# Designing a minibinder for a MarR family regulator

The target was a MarR family transcriptional regulator from Flammeovirgaceae.

Target sequence: MEIEKLLFEVIDFISKSTKENKESVLSEDEFSKLTINQYYYLDLIDRLGKPTFTELAEVLQITKPSVSAIVNKLVDKGYIIKVQSEDDQRSYNLHVTDKGKTIIEAENKIYRAFALHIRNTLNENELTNFSIILEKILKNLPR

Starting minibinder: QYSTAAAIILIVLLLLLKAFTEEYIRELEEKGDEDSKDVIEYLKQKAQFFRNAAKQIYKENFPQ

All structures and binding outcomes described here came from computational prediction, and none was measured.

## Along the two helices

Round 1 introduced L17I+Y24F, and predicted affinity increased. Both sites lay on the binder's first helix. I17 kept leucine's hydrophobic partners, the target's I11, Y111 and F114, while F24 stayed against target A106, K109 and I110 without tyrosine's hydroxyl. On the second helix, binder F49 gained a backbone hydrogen bond to target N21. Neither mutation could be credited alone, and the pair became the running best.

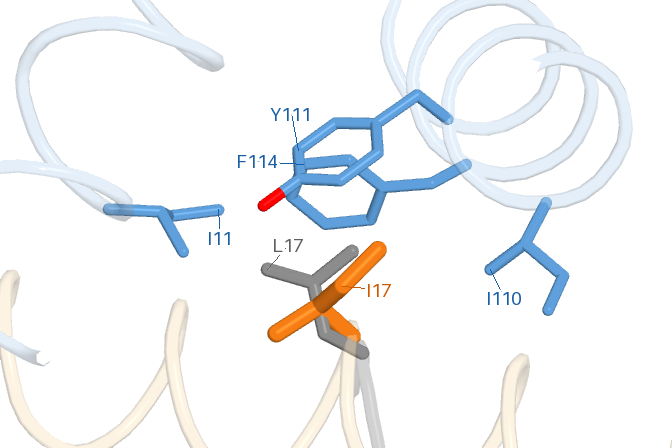
L17I beside target I11, I110, Y111 and F114, with the old side chain in gray, the new one in orange and target residues in blue. Each close-up shows one of several predicted models, with close polar atoms joined by dashes; a bond that most other predictions lack is treated as absent in the text.

Round 2 tried I9R+E41S, which ranked far worse. Binder I9 had only grazed target F130, I133 and I137, and binder E41 had skimmed S32 and K33. The variant could not be placed reliably, though a charged arginine may have been ill suited to that oily patch.

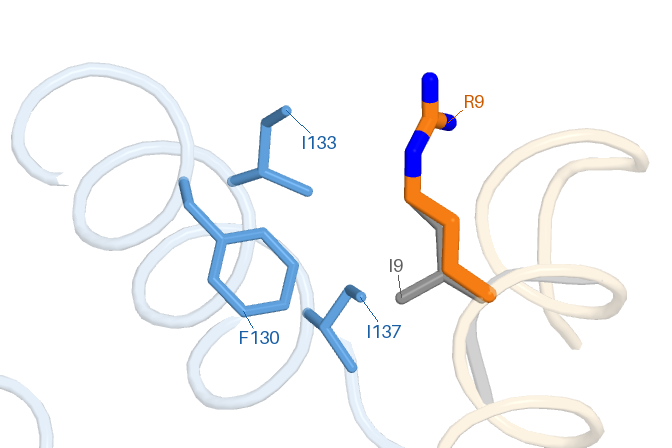
I9R overlaid on the earlier design's pose, near target F130, I133 and I137.

In round 3, F24R+D38E gave a poorer predicted binder. Binder E38 preserved the salt bridge to target K99. R24, however, lost the ring's packing with target A106 and K109 and brought its positive charge close to that lysine, making repulsion a plausible cause.

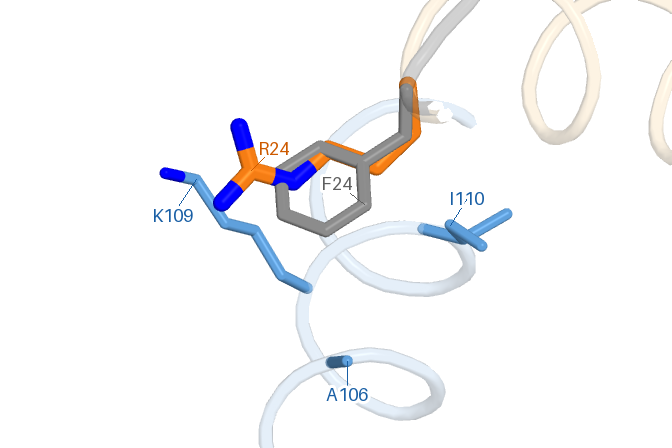
F24R with target A106, K109 and I110.

Round 4's L16F+K46M was predicted to destabilize the complex severely. Binder F16 still met target F114. Methionine at 46 touched target E107 but could not replace lysine's salt bridge, and the hydrogen bonds from binder Q45 and F49 also disappeared. The loss of these polar links may have been the cost.

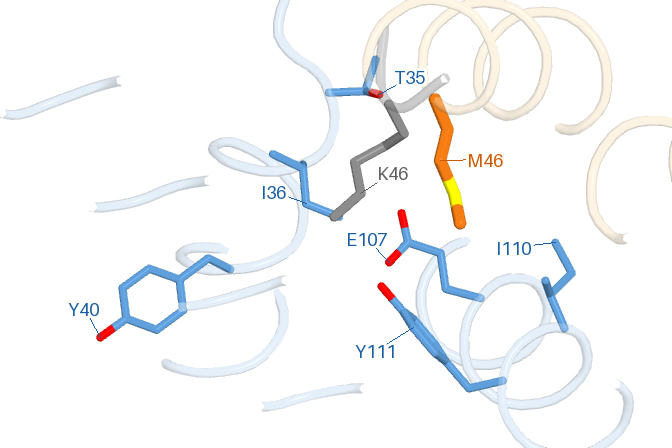
K46M among target I36, E107, I110 and Y111.

Round 5 combined L14F+F20I+S36Y+V39T, and the design ranked better. Binder L14 had only brushed target I11, I14 and S15, whereas the larger phenylalanine rested against all three. Binder I20 kept target A113 and F114 but gave up H117. On the second helix, Y36 reached target T102, where serine had made no lasting contact, and T39 retained valine's contact with I103. The added packing may have helped, and all four mutations entered the running best.

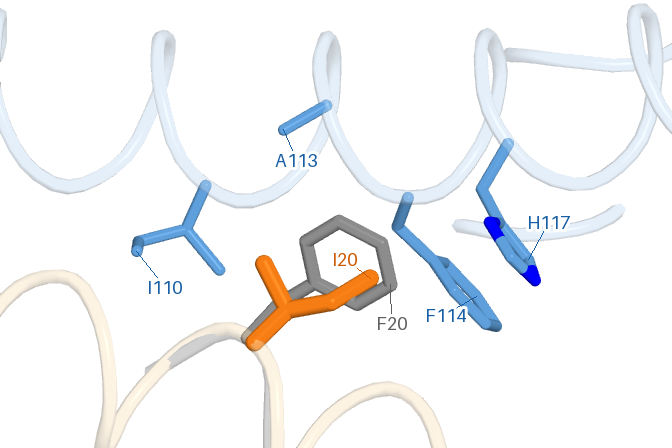
F20I beside target A113, F114 and H117.

## The surfaces around target E107, K99 and F114

With Y2F+I20F+Y42I+K46R in round 6, predicted affinity decreased sharply. Binder F2 leaned on target I14, F20 recovered H117, and R46 kept the E107 salt bridge while adding hydrogen bonds to the backbone of target L34 and T35. But isoleucine at 42 lost tyrosine's hydrogen bond to target E107 and its packing with I36 and Y39. Those losses may have outweighed the new contacts.

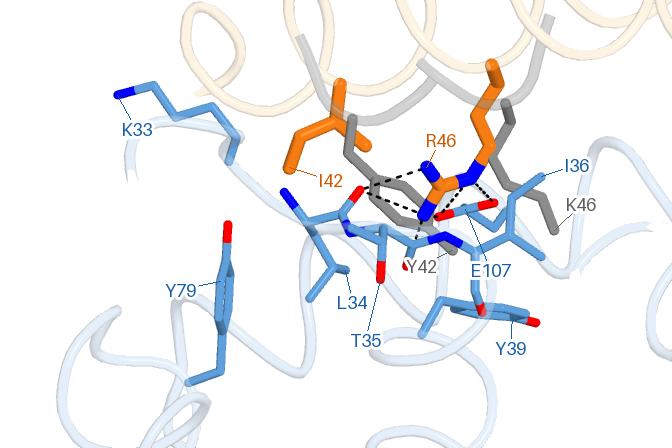
Y42I and K46R near target L34, T35, I36, Y39 and E107.

The round 7 variant, I20V+D38H, was a much poorer predicted binder. Valine shortened the side chain facing target A113 and F114, and histidine removed the negative charge that had paired with target K99. Either could have mattered, but no dependable model of the complex emerged.

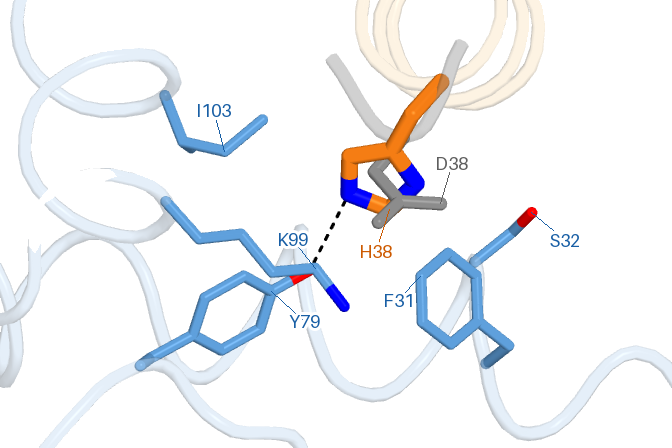
D38H near target Y79, K99 and I103.

Round 8 brought I17T+F50M, which ranked far worse and left the binding mode uncertain. Binder I17 had nestled among target I11, I110, Y111 and F114, surroundings likely to disfavor a smaller side chain carrying a hydroxyl. At binder position 50, a flexible methionine replaced the ring that had covered target I11.

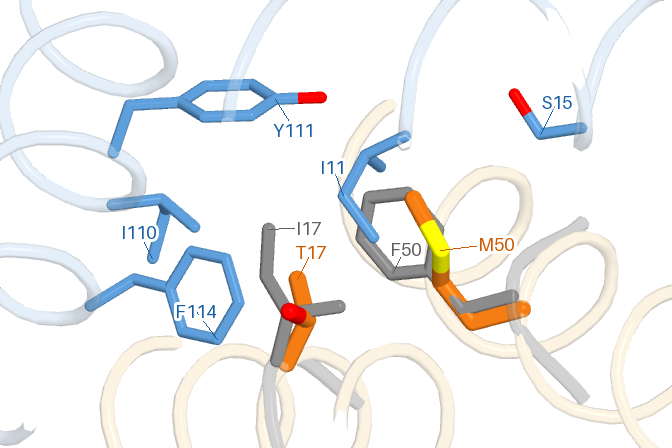
I17T and F50M superimposed on the earlier pose, with target I11, I110, Y111 and F114.

## The first helix and its neighbors

Predicted affinity decreased in round 9 with Y2I+F14M+L16M+T39L. The methionines each lost a partner: target S15 for M14, and H117 for M16. Binder L39 shifted from target I103 to A106, and binder Y36 let go of T102. There were gains too, with binder I2 contacting target L141 and P142 and binder E27 forming a salt bridge to K109, so the contacts offered no clear explanation.

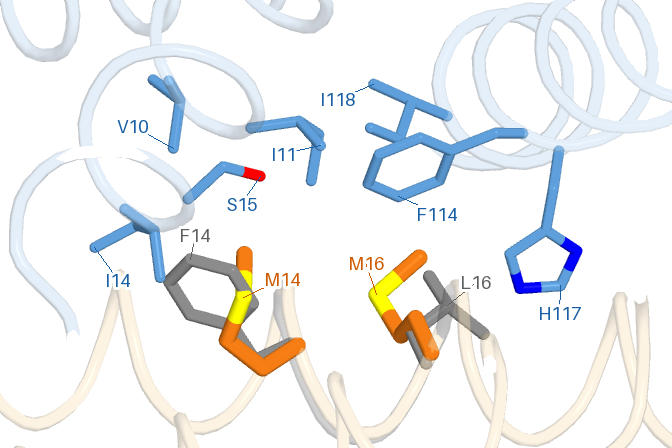
F14M and L16M with target I11, I14, S15, F114 and H117.

In round 10, A6V+L13I was predicted to destabilize the complex greatly. Binder V6 made fuller contact with target I137 than alanine had. I13 held on to target F114 and F130 but lost L7, and farther away binder F49 lost its hold on target N21. Isoleucine branches closer to the backbone than leucine, which may have made it the wrong shape here.

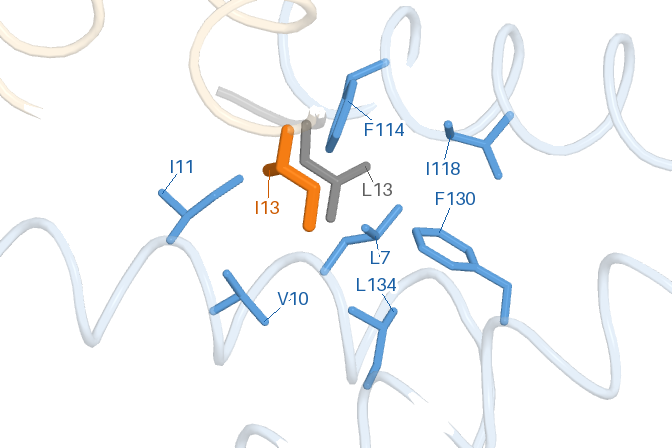
L13I among target L7, F114 and F130.

Round 11 tested I20Y+Y42V+L43K+F50W, yielding a far poorer predicted binder with no trustworthy placement. Valine removed the binder ring and hydroxyl that had engaged target I36, Y39, I103 and E107, while lysine put a charge where leucine had met target I110. Positions 20 and 50, which had faced target F114 and I11 respectively, both grew bulkier. Any of these changes could have contributed.

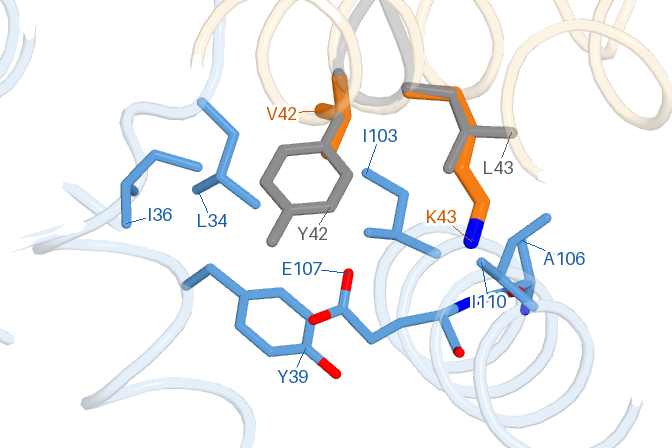
Y42V and L43K mapped onto the earlier pose, beside target I36, Y39, I103, E107 and I110.

I20T+Q56I, in round 12, ranked much worse. Threonine offered a smaller, more polar surface to target A113 and F114. Binder Q56 had touched target T18 and hydrogen-bonded to the backbone of K19, a bond that an isoleucine side chain cannot make. The modelled arrangement was too uncertain to confirm either explanation.

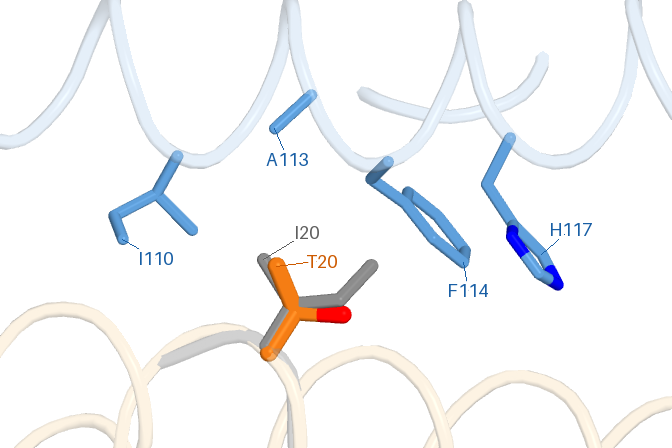
I20T set onto the earlier pose, near target A113, F114 and H117.

Round 13 paired L13F+I17V, and predicted affinity decreased steeply, again without a reliable structure. Binder L13 and I17, one helical turn apart, had shared target F114 and reached L7 and I11 respectively. Both replacements were hydrophobic, one larger and one smaller, suggesting that shape mattered here as well as oiliness.

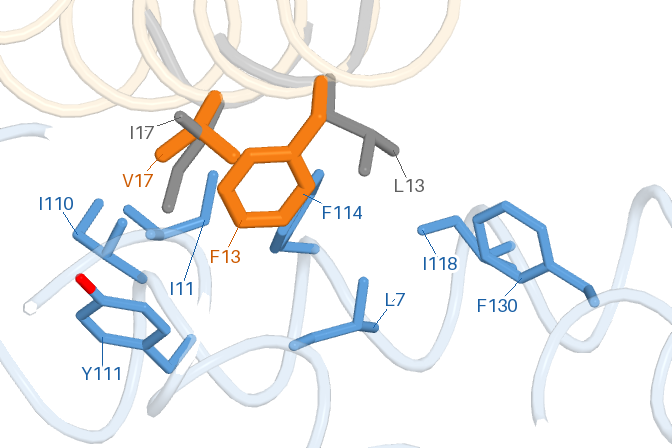
L13F and I17V overlaid on the earlier pose, with target L7, I11, Y111, F114 and F130.

## Contacts near target I14 and I36

Round 14's F14I+Y42W left predicted affinity about unchanged. Isoleucine at binder position 14 still touched target I11 and I14, though not S15. Binder W42 kept target I36, Y39 and I103, added L34, and preserved the hydrogen bond to E107, presumably through its ring NH. A large aromatic hydrogen-bond donor thus seemed acceptable there, but the running best retained F14 and Y42.

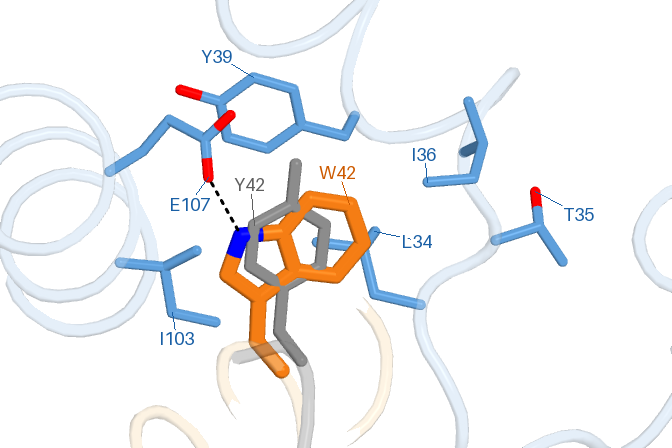
Y42W with target L34, I36, Y39, I103 and E107.

In round 15, F14Q+L16V+T21L+Y42L ranked far worse and gave no credible binding geometry. On the binder's first helix, Q14 put a polar group by target I11 and I14, V16 shortened the reach toward F114 and H117, and L21 added bulk by I110. Leucine at 42 could not hydrogen-bond to target E107, a shortcoming shared with the isoleucine and valine tried earlier.

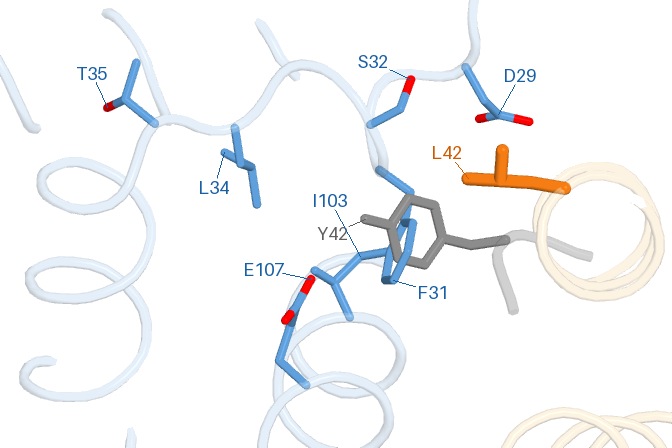
Y42L near target L34, T35, I103 and E107.

Round 16 introduced F14S+F49Q, which was predicted to destabilize the complex substantially. Binder S14 made only glancing contact with target I14, leaving behind I11 and S15. Q49 stayed against target N21 and I36 but lost V25 and the backbone hydrogen bond, and binder N52 lost its own bond to N21. Small or polar replacements probably served these packing sites poorly.

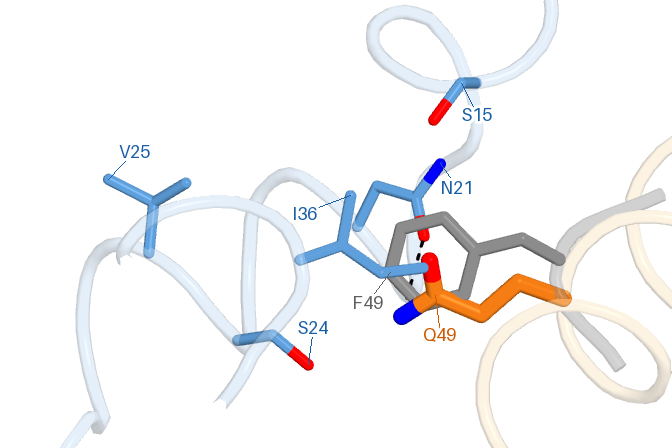
F49Q beside target N21, V25 and I36.

## The surfaces around target Y111 and N21

L16M+I17W made round 17's design a far poorer predicted binder, whose position on the target remained unresolved. Methionine replaced the binder leucine beside target F114 and H117, a change already seen with a milder decline in round 9. That cast suspicion on tryptophan, perhaps too large for the space among target I11, I110, Y111 and F114.

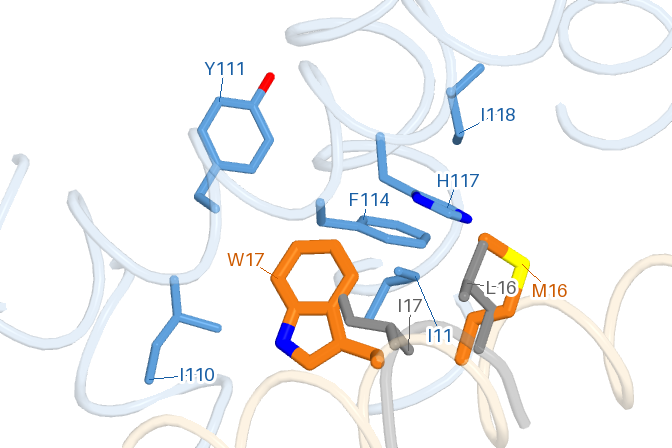
I17W and L16M with target I11, Y111, F114 and H117.

Round 18 tried E41D+F49L, and predicted affinity increased. Binder D41 lightly touched target K33, where glutamate had lacked a consistent partner. L49 lost target V25 but kept N21 and I36 and, unlike glutamine, preserved the backbone hydrogen bond to N21. These small contact changes did not readily explain the gain. Both mutations joined the running best.

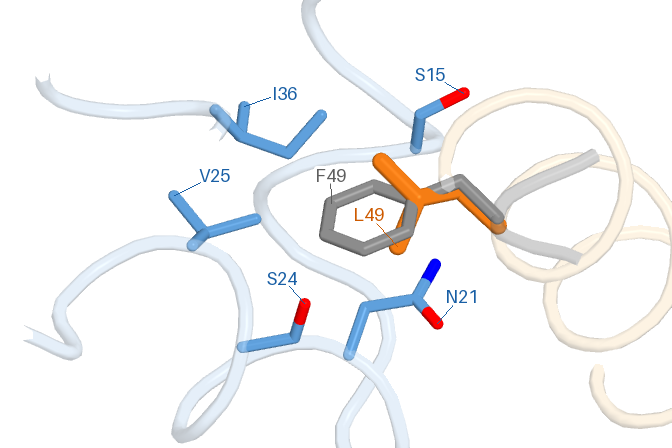
F49L beside target N21, V25 and I36.

## The assembled interface

The round 18 design was the best overall, carrying L14F+L17I+F20I+Y24F+S36Y+V39T+E41D+F49L. It ranked far better than the starting design, and its interface was predicted with confidence.

Final minibinder: QYSTAAAIILIVLFLLIKAITEEFIRELEEKGDEDYKDTIDYLKQKAQLFRNAAKQIYKENFPQ

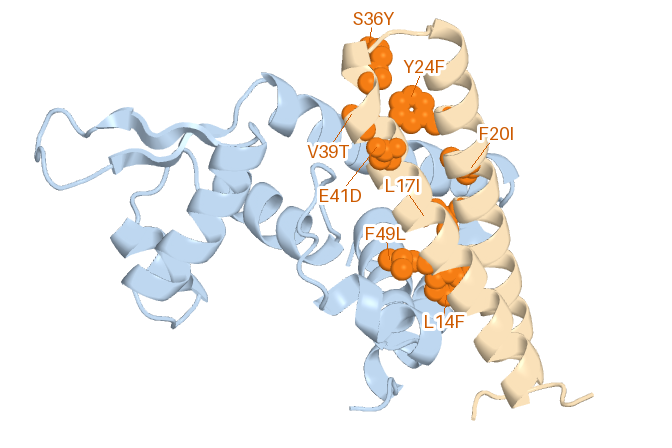
The whole final complex, with the target in pale blue, the binder in pale orange and side chains that differ from the start as orange spheres.

## What this target wants

The predictions favor a closely fitted hydrophobic face on the binder's first helix: leucine at 13 against target L7, F114 and F130, leucine at 16 beside F114 and H117, and isoleucines at 17 and 20 around F114. Position 14 appears to need a sizable nonpolar side chain, such as phenylalanine or isoleucine, for target I11 and I14. Phenylalanine suits position 24, beside target K109 and I110.

On the binder's second helix, they favor an aromatic hydrogen-bond donor at 42, tyrosine or tryptophan, facing target E107. They also favor keeping the salt bridges from binder D38 to target K99 and from binder K46 to E107. Binder L49 and F50 supply packing against target I36 and I11 respectively, while Q45, N52 and Q56 add hydrogen bonds to target L34, N21 and K19.

The predictions argue against polar or charged residues on the hydrophobic face, much smaller or larger side chains at binder position 17, an aliphatic residue at 42, and positive charge next to target K109. Because every round changed several residues together, these preferences remain inferences about each individual position.